Changing an antibody Fv against a phage tail assembly protein

The surface covered by the binder had two parts: a pair of short strands joined by an acidic turn, and a helical patch with an adjoining loop, where hydrophobic side chains lay among carboxylates. It belonged to a phage tail assembly protein from Sporomusaceae, of which this sequence may be a single domain. All structures were predicted and all effects on binding were computed from them, with nothing measured.

Target: MKNQEGTASENQDTTTGNITIPFRKPFVFEGNKYTEIKLDLDKLTGKDVIDAEAEARAMGVRAIMLESAKAYQAIIAAKAAGVSVDLIQALPAKEFSSVTGEVQSFLLE

Starting binder: VH: EVQLVESGGGLVQPGKSLKLSCEASGFSLSYAAMHWVRQAPGRGLESVAYIDLDGKEIKYADAVKGRFTVSRDNAKNLLFLQMNILKSEDTAMYYCARLGIPTQYWGQGTMVTVSS VL: DIQMTQSPSSLPASLGDRVTINCQASQDIERILNWYQQKPGKAPKLLIYYTNKLADGVPSRFSGSGSGRDSSFTISSLESEDIGSYYCQQKFEALPTFGPGTKLEIK

Modelled complex:
């Protein structure tokens, strides 16, 4: 079983777009245990954002403002964390809202 | 609309090889882990292989380990199962699947028959 | 590998009956247990996930319960469209394991 742990002090000088979201309880998904999820938003490129838009549209998302659509935000979060979209969508609601909320803030700031 | 379509099944002699393909449409494979699941005629469901979104983590059922290889080509939206040293007990319908929750996607299956 | 057992293997029942199928894992699977229905010639359909949560579009007559290694699946009032085979599945590991199945038939 793979564990993913982050520490608040892992790196003294991290970029402002890199967010670690701790979980209230360990979350097991496909044989891996997650105590947090790390969104490396600063490494995303315009290509990543364009590709996520195409994926959202293919999956039936019809919002004019994709940046506020939870399904789109979940796709971006999955890319930023290097995990499956199915993992993001399986998170408990509070953790899901925290993860997608950080993506929304990043996209709309 | 999401579809998964398996192909490459057929009749093959024991000891021979066969390669299955699964084409995904309506979503990009690069965002999802994928599974191969099989079902022998009149029998239950059996997981065969798991591959994560980028192929870094792969798991096989003990019955196929060392003989089967799962792979993916995310640019072409294809999932593969290379089946070597086929045995009569490998005779089954083979499904590819994305096993998310609450929503899953399964193909229609492709039949593999291993018989002399 | 986590082994799954399931009972009964065959279950004749009458319309309107309360039907229960049991499933046991060889270890604690932290409630990461799914139930599937399969009709002849069709791919499996997810009914219940995480022990007791209904998948989208699944009627409320279906339910699940369990903890640790032991789980059960219940149809509160059997309907004719419920005929088919039922499988439990652990998804605690990356490679899931299915139970051997229960064939549900109308008497």
């Amino acid at each position: 079983m793979k564990n993913q742990e982050g520490t608040a002090s892992e790196n003294q000088d991290t970029t402002t777009g890199n967010i670690t979201i701790p979980f209230r309880k360990p979350f097991v998904f496909e044989g891996n245990k997650y105590t947090e999820i790390k969104l490396d938003l600063d490494k995303l490129t315009g290509k990543d954002v364009i590709d996520a838009e195409a994926e959202a549209r293919a999956m039936g998302v019809r919002a004019i403002m994709l940046e506020s659509a939870k399904a789109y935000q979940a796709i971006i979060a999955a890319k930023a964390a290097g995990v499956s979209v199915d993992l993001i969508q399986a998170l408990p609601a509070k953790e899901f809202s925290s993860v997608t909320g950080e993506v929304q803030s990043f996209l709309l700031e | 609309e999401v579809q998964l379509v398996e192909s490459g099944g057929g009749l093959v002699q024991p000891g021979k090889s066969l390669k299955l393909s699964c084409e995904a449409s309506g979503f990009s494979l690069s965002y999802a882990a994928m599974h191969w699941v099989r079902q022998a005629p009149g029998r239950g469901l059996e997981s065969v292989a798991y591959i994560d979104l980028d192929g870094k983590e792969i798991k096989y059922a003990d019955a196929v380990k060392g003989r089967f290889t799962v792979s993916r080509d995310n640019a072409k939206n294809l999932l593969f199962l290379q089946m070597n040293i086929l045995k009569s007990e490998d005779t089954a319908m083979y499904y590819c699947a994305r096993l998310g929750i609450p929503t899953q996607y399964w193909g229609q299956g492709t039949m593999v028959t291993v018989s002399s | 590998d986590i082994q799954m057992t399931q009972s009964p293997s065959s279950l004749p029942a009458s319309l309107g009956d309360r039907v229960t199928i049991n499933c046991q894992a060889s270890q604690d699977i932290e409630r990461i247990l799914n139930w599937y229905q399969q009709k002849p010639g069709k791919a499996p359909k997810l009914l219940i996930y995480y022990t007791n949560k209904l998948a989208d579009g699944v009627p409320s007559r279906f339910s699940g319960s369990g903890s640790g290694r032991d789980s059960s699946f219940t149809i509160s009032s059997l309907e004719s469209e419920d005929i088919g085979s039922y499988y439990c599945q652990q998804k605690f590991e990356a490679l899931p394991t299915f139970g051997p199945g229960t064939k549900l038939e109308i008497k």

Numbering runs sequentially along each chain. Binder residues are marked HC (heavy chain) or LC (light chain), and unmarked residues belong to the target. Each mutant was made from, and compared with, the incumbent, meaning the best design up to that point.

Mutant 1. HC A33S changed a CDR-H1 alanine that only grazed Glu30 and Ser84. The change left a stronger predicted binder, which became the incumbent. The serine formed a hydrogen bond to Glu30 in the target's turn. A hydroxyl adds little bulk, and it probably helped by giving the carboxylate a partner that a methyl group could not provide.

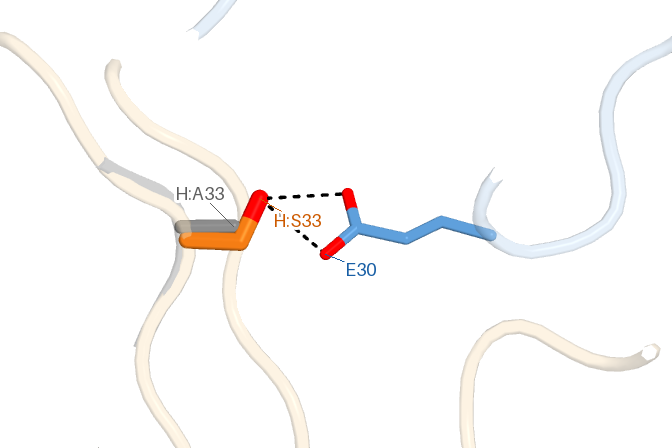
HC A33S beside target Glu30, with the old side chain gray, the new one orange and target residues blue. Only one of the repeated predictions is pictured each time, with dashes for its possible hydrogen bonds; the text goes by what most predictions agree on, which may be fewer bonds.

Mutant 2. HC G100N put a side chain on a CDR-H3 glycine that had lightly touched Asp86. Frankly, the prediction looked like a large step backward, and the incumbent stayed. No reliable pose emerged, so there were no new contacts to interpret. Asparagine may have been too bulky here, or may have disturbed the shape of the loop.

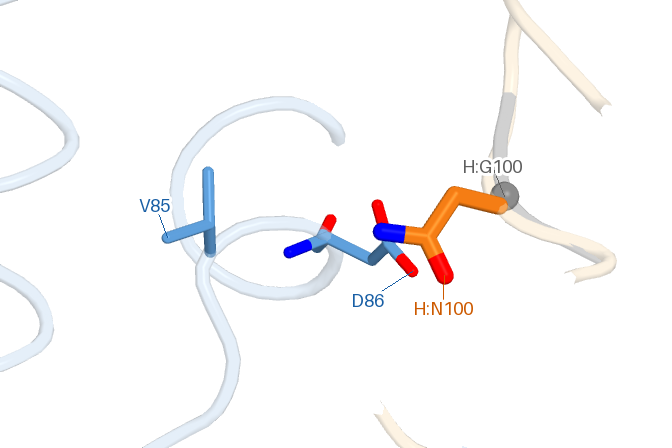
HC G100N laid onto the earlier design's pose, near target Val85 and Asp86.

Mutant 3. HC A32V enlarged a CDR-H1 alanine that brushed Ser84 and Asp86. Predicted affinity turned out higher, and the change was carried forward. Valine added only a faint contact with Val85, while HC Val2 and HC Tyr105 lost their packing on Met59, and HC Tyr31 its packing on Lys79. These contacts did not explain the gain, though a branched side chain may have steadied the loop.

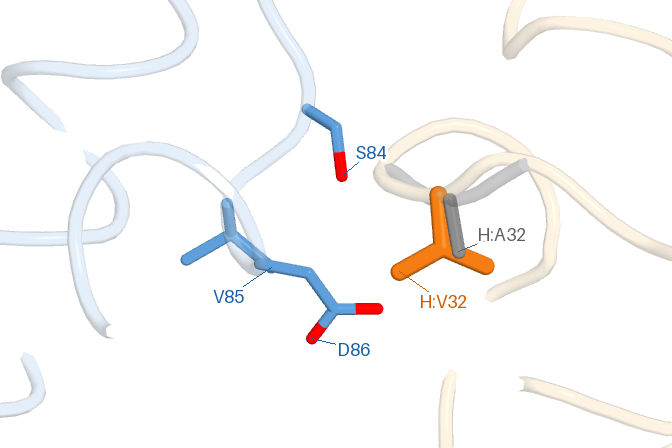
HC A32V near target Ser84, Val85 and Asp86.

Mutant 4. HC E57R and HC I101D came together, replacing a CDR-H2 glutamate hydrogen-bonded to Asn32 and a CDR-H3 isoleucine packed against Ala90. Following these changes, the modelled complex showed improved binding, and both were kept. The arginine bonded to Asn32 and also to the backbone of Glu30, whereas the aspartate found no stable partner. A salt bridge formed between LC Glu30 and target Lys33, and one between LC Lys91 and target Glu30 disappeared. Replacing a negative charge with a positive one beside the acidic turn was plausibly useful, but neither change could be credited alone.

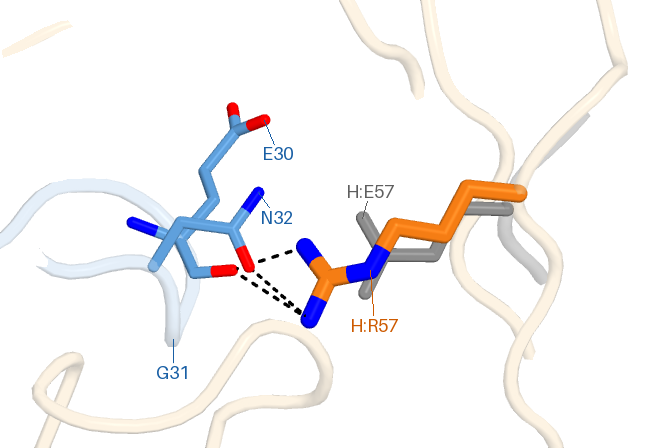
HC E57R beside target Glu30, Gly31 and Asn32.

Mutant 5. HC Y31K replaced a CDR-H1 tyrosine that lay against the helical residues Glu55 and Ile75 and shared a backbone hydrogen bond with Val85. With this change, the binder's predicted hold loosened, and the tyrosine was retained. Lysine kept the Ile75 and Val85 contacts and made a salt bridge to Glu55, but the bonds from HC Ser28 to Glu55 and HC Arg57 to Asn32 were lost. A flexible charged chain apparently could not make up for a broad aromatic face.

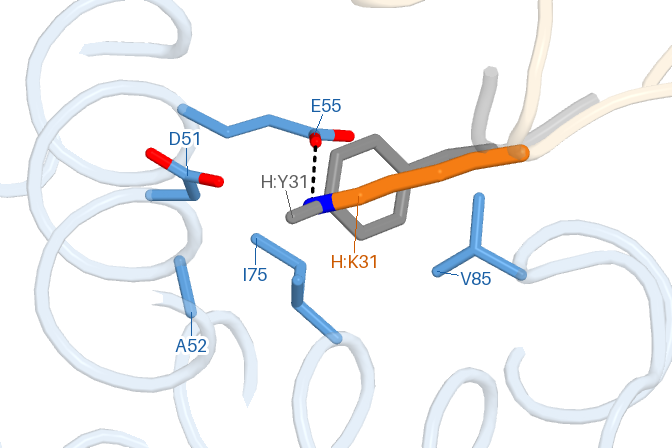
HC Y31K among target Asp51, Ala52, Glu55, Ile75 and Val85.

Mutant 6. HC R57W and LC A94Q changed the arginine bonded to Asn32 and the Glu30 backbone, and a CDR-L3 alanine resting against Glu30. The pair left a weaker predicted binder and was dropped. Glutamine still rested on Glu30, but tryptophan made no lasting contact. Losing the polar bonds to the turn was a likely cause, although a cost from the larger glutamine could not be excluded.

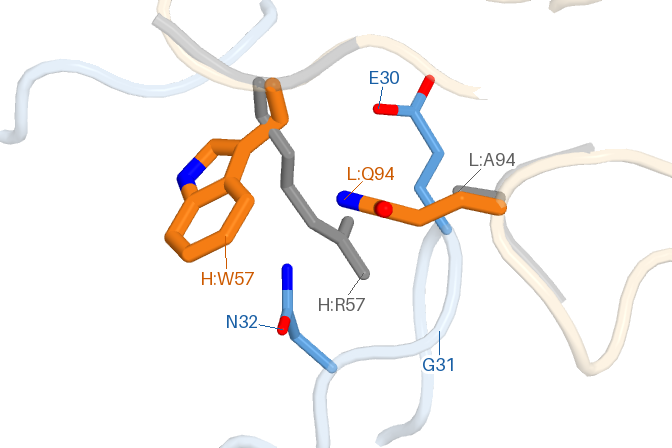
HC R57W and LC A94Q near target Glu30, Gly31 and Asn32.

Mutant 7. HC V32T altered the valine that skimmed Ser84, Val85 and Asp86. In the prediction, this mutant looked like a wash, so valine stayed. Threonine touched the same residues just as lightly. HC Val2 and HC Tyr105 regained Met59, and the LC Glu30 bridge to Lys33 opened. Since threonine and valine have similar branched shapes, shape seemed to matter more here than polarity.

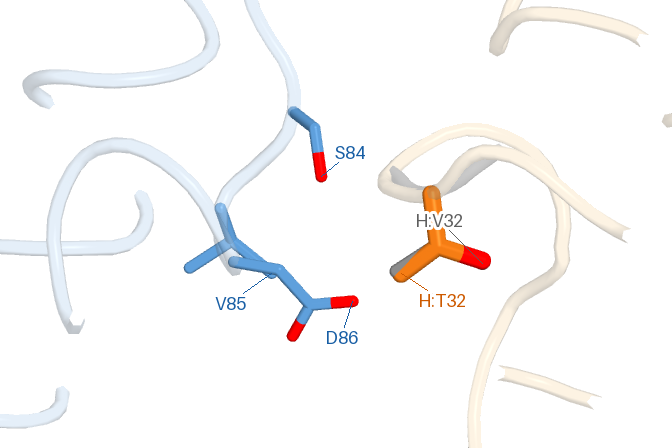
HC V32T near target Ser84, Val85 and Asp86.

Mutant 8. LC F92L replaced a CDR-L3 phenylalanine that packed against Val28 and made a backbone hydrogen bond with Gly31. Computed affinity turned out essentially unchanged, and the incumbent stood. Leucine kept the backbone bond but lost Val28, and the LC Glu30 bridge to Lys33 was absent. The main chain may therefore have contributed more than the ring.

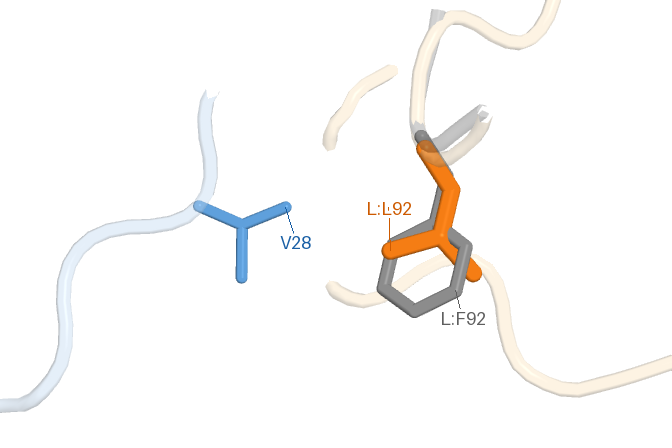
LC F92L beside target Val28.

Mutant 9. LC F92Y added a hydroxyl to that same ring on Val28. Following the change, the modelled complex showed much the same binding, and phenylalanine remained. Tyrosine preserved both the packing and the Gly31 backbone bond. Its hydroxyl found no target partner, which probably explained why it added nothing.

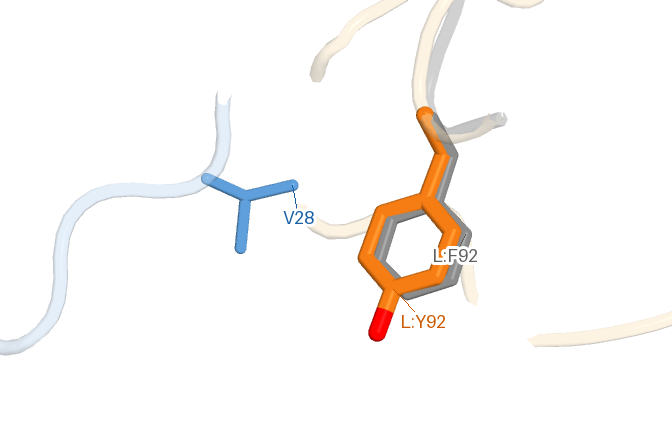
LC F92Y beside target Val28.

Mutant 10. HC L53H changed a CDR-H2 leucine that leaned on Val83, in the loop adjoining the helical patch. With histidine, the predicted hold was about the same, and the change was not adopted. The ring leaned on Val83 too, suggesting that this contact needed moderate bulk without being strictly hydrophobic.

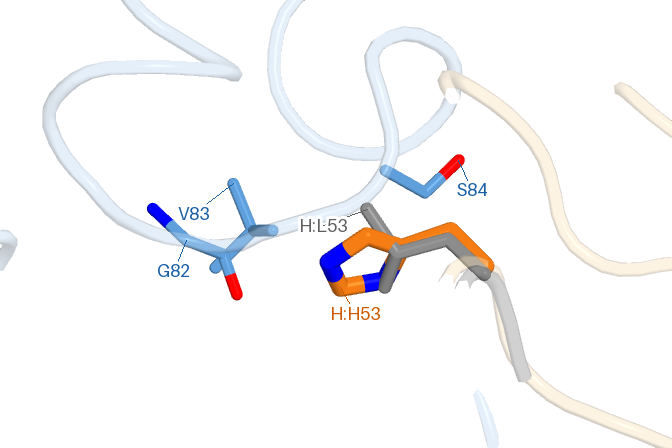
HC L53H beside target Gly82, Val83 and Ser84.

Mutant 11. HC Y31W enlarged the aromatic residue that covered Glu55 and Ile75 and bonded to the Val85 backbone. It left an equally good predicted binder, so tyrosine stayed. Tryptophan kept those contacts and spread onto Asp51, Ala52 and Lys79, while HC Arg57 lost its bond to Asn32. Set beside the lysine mutant, this suggested that an aromatic ring suited the patch, but that wider coverage brought no net benefit.

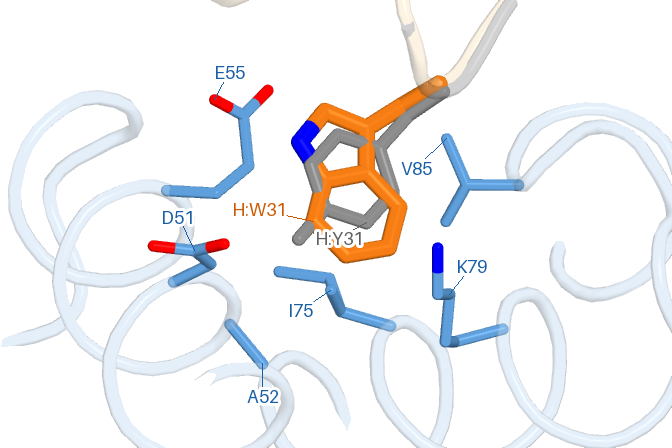
HC Y31W among target Asp51, Ala52, Glu55, Ile75, Lys79 and Val85.

Mutant 12. LC I32Y replaced a CDR-L1 isoleucine that sat against the strand residue Val28. Honestly, the modelled mutant looked like a draw, and it was set aside. Tyrosine packed on Val28 and hydrogen-bonded to its backbone, but the HC Arg57 bond to Asn32 was again missing. The gain and loss may have cancelled, or both may have been minor.

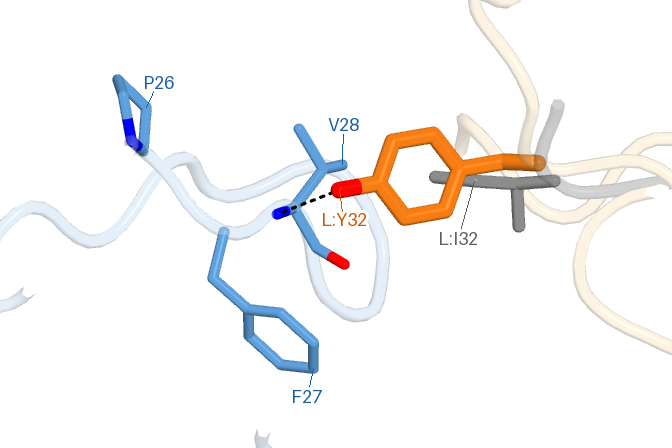
LC I32Y beside target Pro26, Phe27 and Val28.

Mutant 13. HC R98I replaced the arginine at the base of CDR-H3, which formed a salt bridge with Asp86. Predicted affinity turned out far lower, and arginine was retained. Isoleucine hardly reached Asp86. HC Phe27 picked up Met59, but HC Arg57 lost Asn32 and LC Glu30 lost Lys33. A short nonpolar side chain could not pair with the carboxylate, and that missing salt bridge was the likeliest cause.

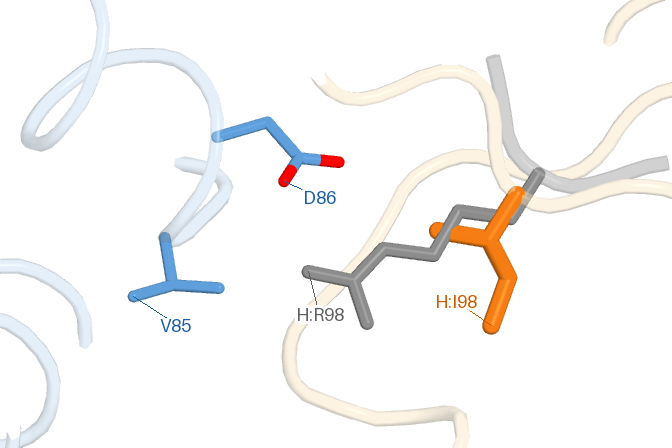
HC R98I near target Val85 and Asp86.

Mutant 14. HC R57Q took the charge from the residue bonded to Asn32 and the Glu30 backbone. Following this change, the complex showed about the same computed binding, and the incumbent remained. Glutamine kept only the Asn32 bond, and the LC Glu30 bridge to Lys33 dropped out. Positive charge thus seemed dispensable at HC position 57, where a long, neutral hydrogen-bond donor also served.

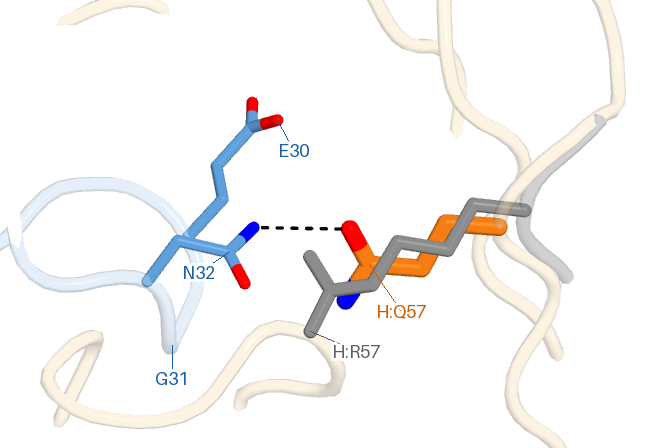
HC R57Q beside target Glu30, Gly31 and Asn32.

Mutant 15. HC S28D changed a CDR-H1 serine whose backbone hydrogen-bonded to Glu55. With aspartate, the expected hold on the target was essentially unchanged, and serine stayed. The backbone bond survived, though the LC Glu30 bridge to Lys33 did not. Because the contact used the main chain, it presumably tolerated even an acidic side chain near the glutamate.

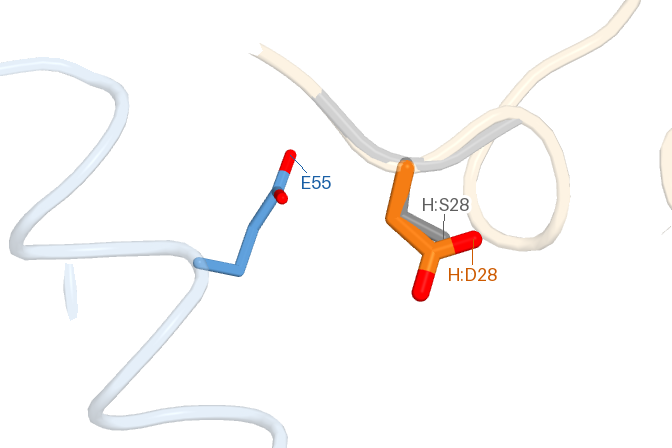
HC S28D beside target Glu55.

Mutant 16. HC Y50D replaced a CDR-H2 tyrosine that both packed against Glu30 and hydrogen-bonded to it. The change left a weaker predicted binder and was discarded. Aspartate made no persistent contact. HC Arg57 and LC Ala94 also let go of Glu30, while HC Leu53 gained Gly82. The short acid lacked tyrosine's reach and probably repelled Glu30, unsettling the group of residues around it.

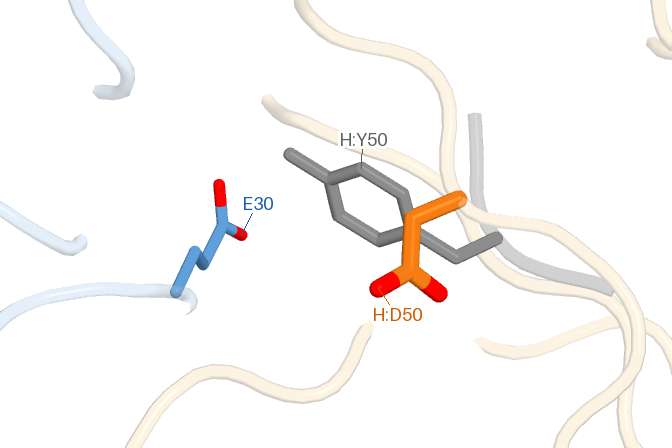
HC Y50D near target Glu30.

Mutant 17. HC R57K and HC G100A changed the arginine bonded to Asn32 and the Glu30 backbone, and the glycine that grazed Asp86. The pair looked like a wash in the prediction, and neither was carried forward. Lysine reproduced both hydrogen bonds, and alanine packed against Asp86. Unless the two effects offset each other, HC position 100 had room for a methyl group, although it had not accepted asparagine.

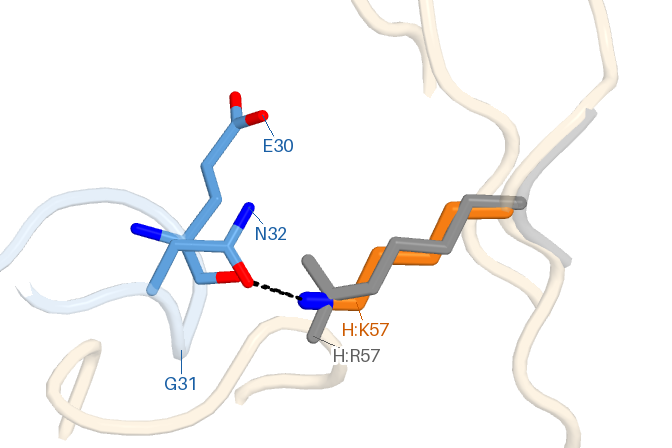
HC R57K beside target Glu30, Gly31 and Asn32.

The best design overall was mutant 4, carrying HC A32V, A33S, E57R and I101D with an unchanged LC. It was predicted to bind far better than the starting design, and its interface was modelled with confidence.

Final binder: VH: EVQLVESGGGLVQPGKSLKLSCEASGFSLSYVSMHWVRQAPGRGLESVAYIDLDGKRIKYADAVKGRFTVSRDNAKNLLFLQMNILKSEDTAMYYCARLGDPTQYWGQGTMVTVSS VL: DIQMTQSPSSLPASLGDRVTINCQASQDIERILNWYQQKPGKAPKLLIYYTNKLADGVPSRFSGSGSGRDSSFTISSLESEDIGSYYCQQKFEALPTFGPGTKLEIK

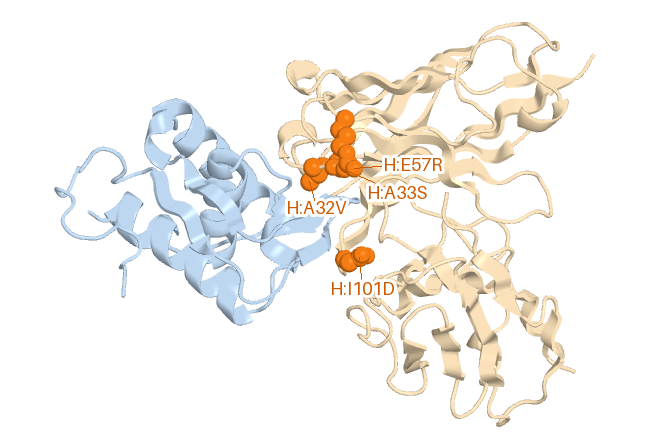
The whole final complex, with the target pale blue, the binder pale orange and side chains that differ from the start as orange spheres.

Taken together, the predictions favored a binder that gave partners to two target carboxylates. Asp86 was served by the salt bridge from HC Arg98, and Glu30 by the hydroxyls of HC Ser33 and HC Tyr50. Beside them, the models favored an aromatic ring at HC 31 over Glu55 and Ile75, a small branched residue at HC 32, and a long polar donor at HC 57 facing the turn.

The contacts at HC 28, HC 53, LC 32 and LC 92 tolerated the alternatives tried, and the bridge to Lys33 was often lost at no predicted cost. The predictions argued against a nonpolar replacement for HC Arg98, asparagine in place of a very small residue at HC 100, an acid at HC 50, lysine at HC 31, and tryptophan at HC 57 combined with glutamine at LC 94.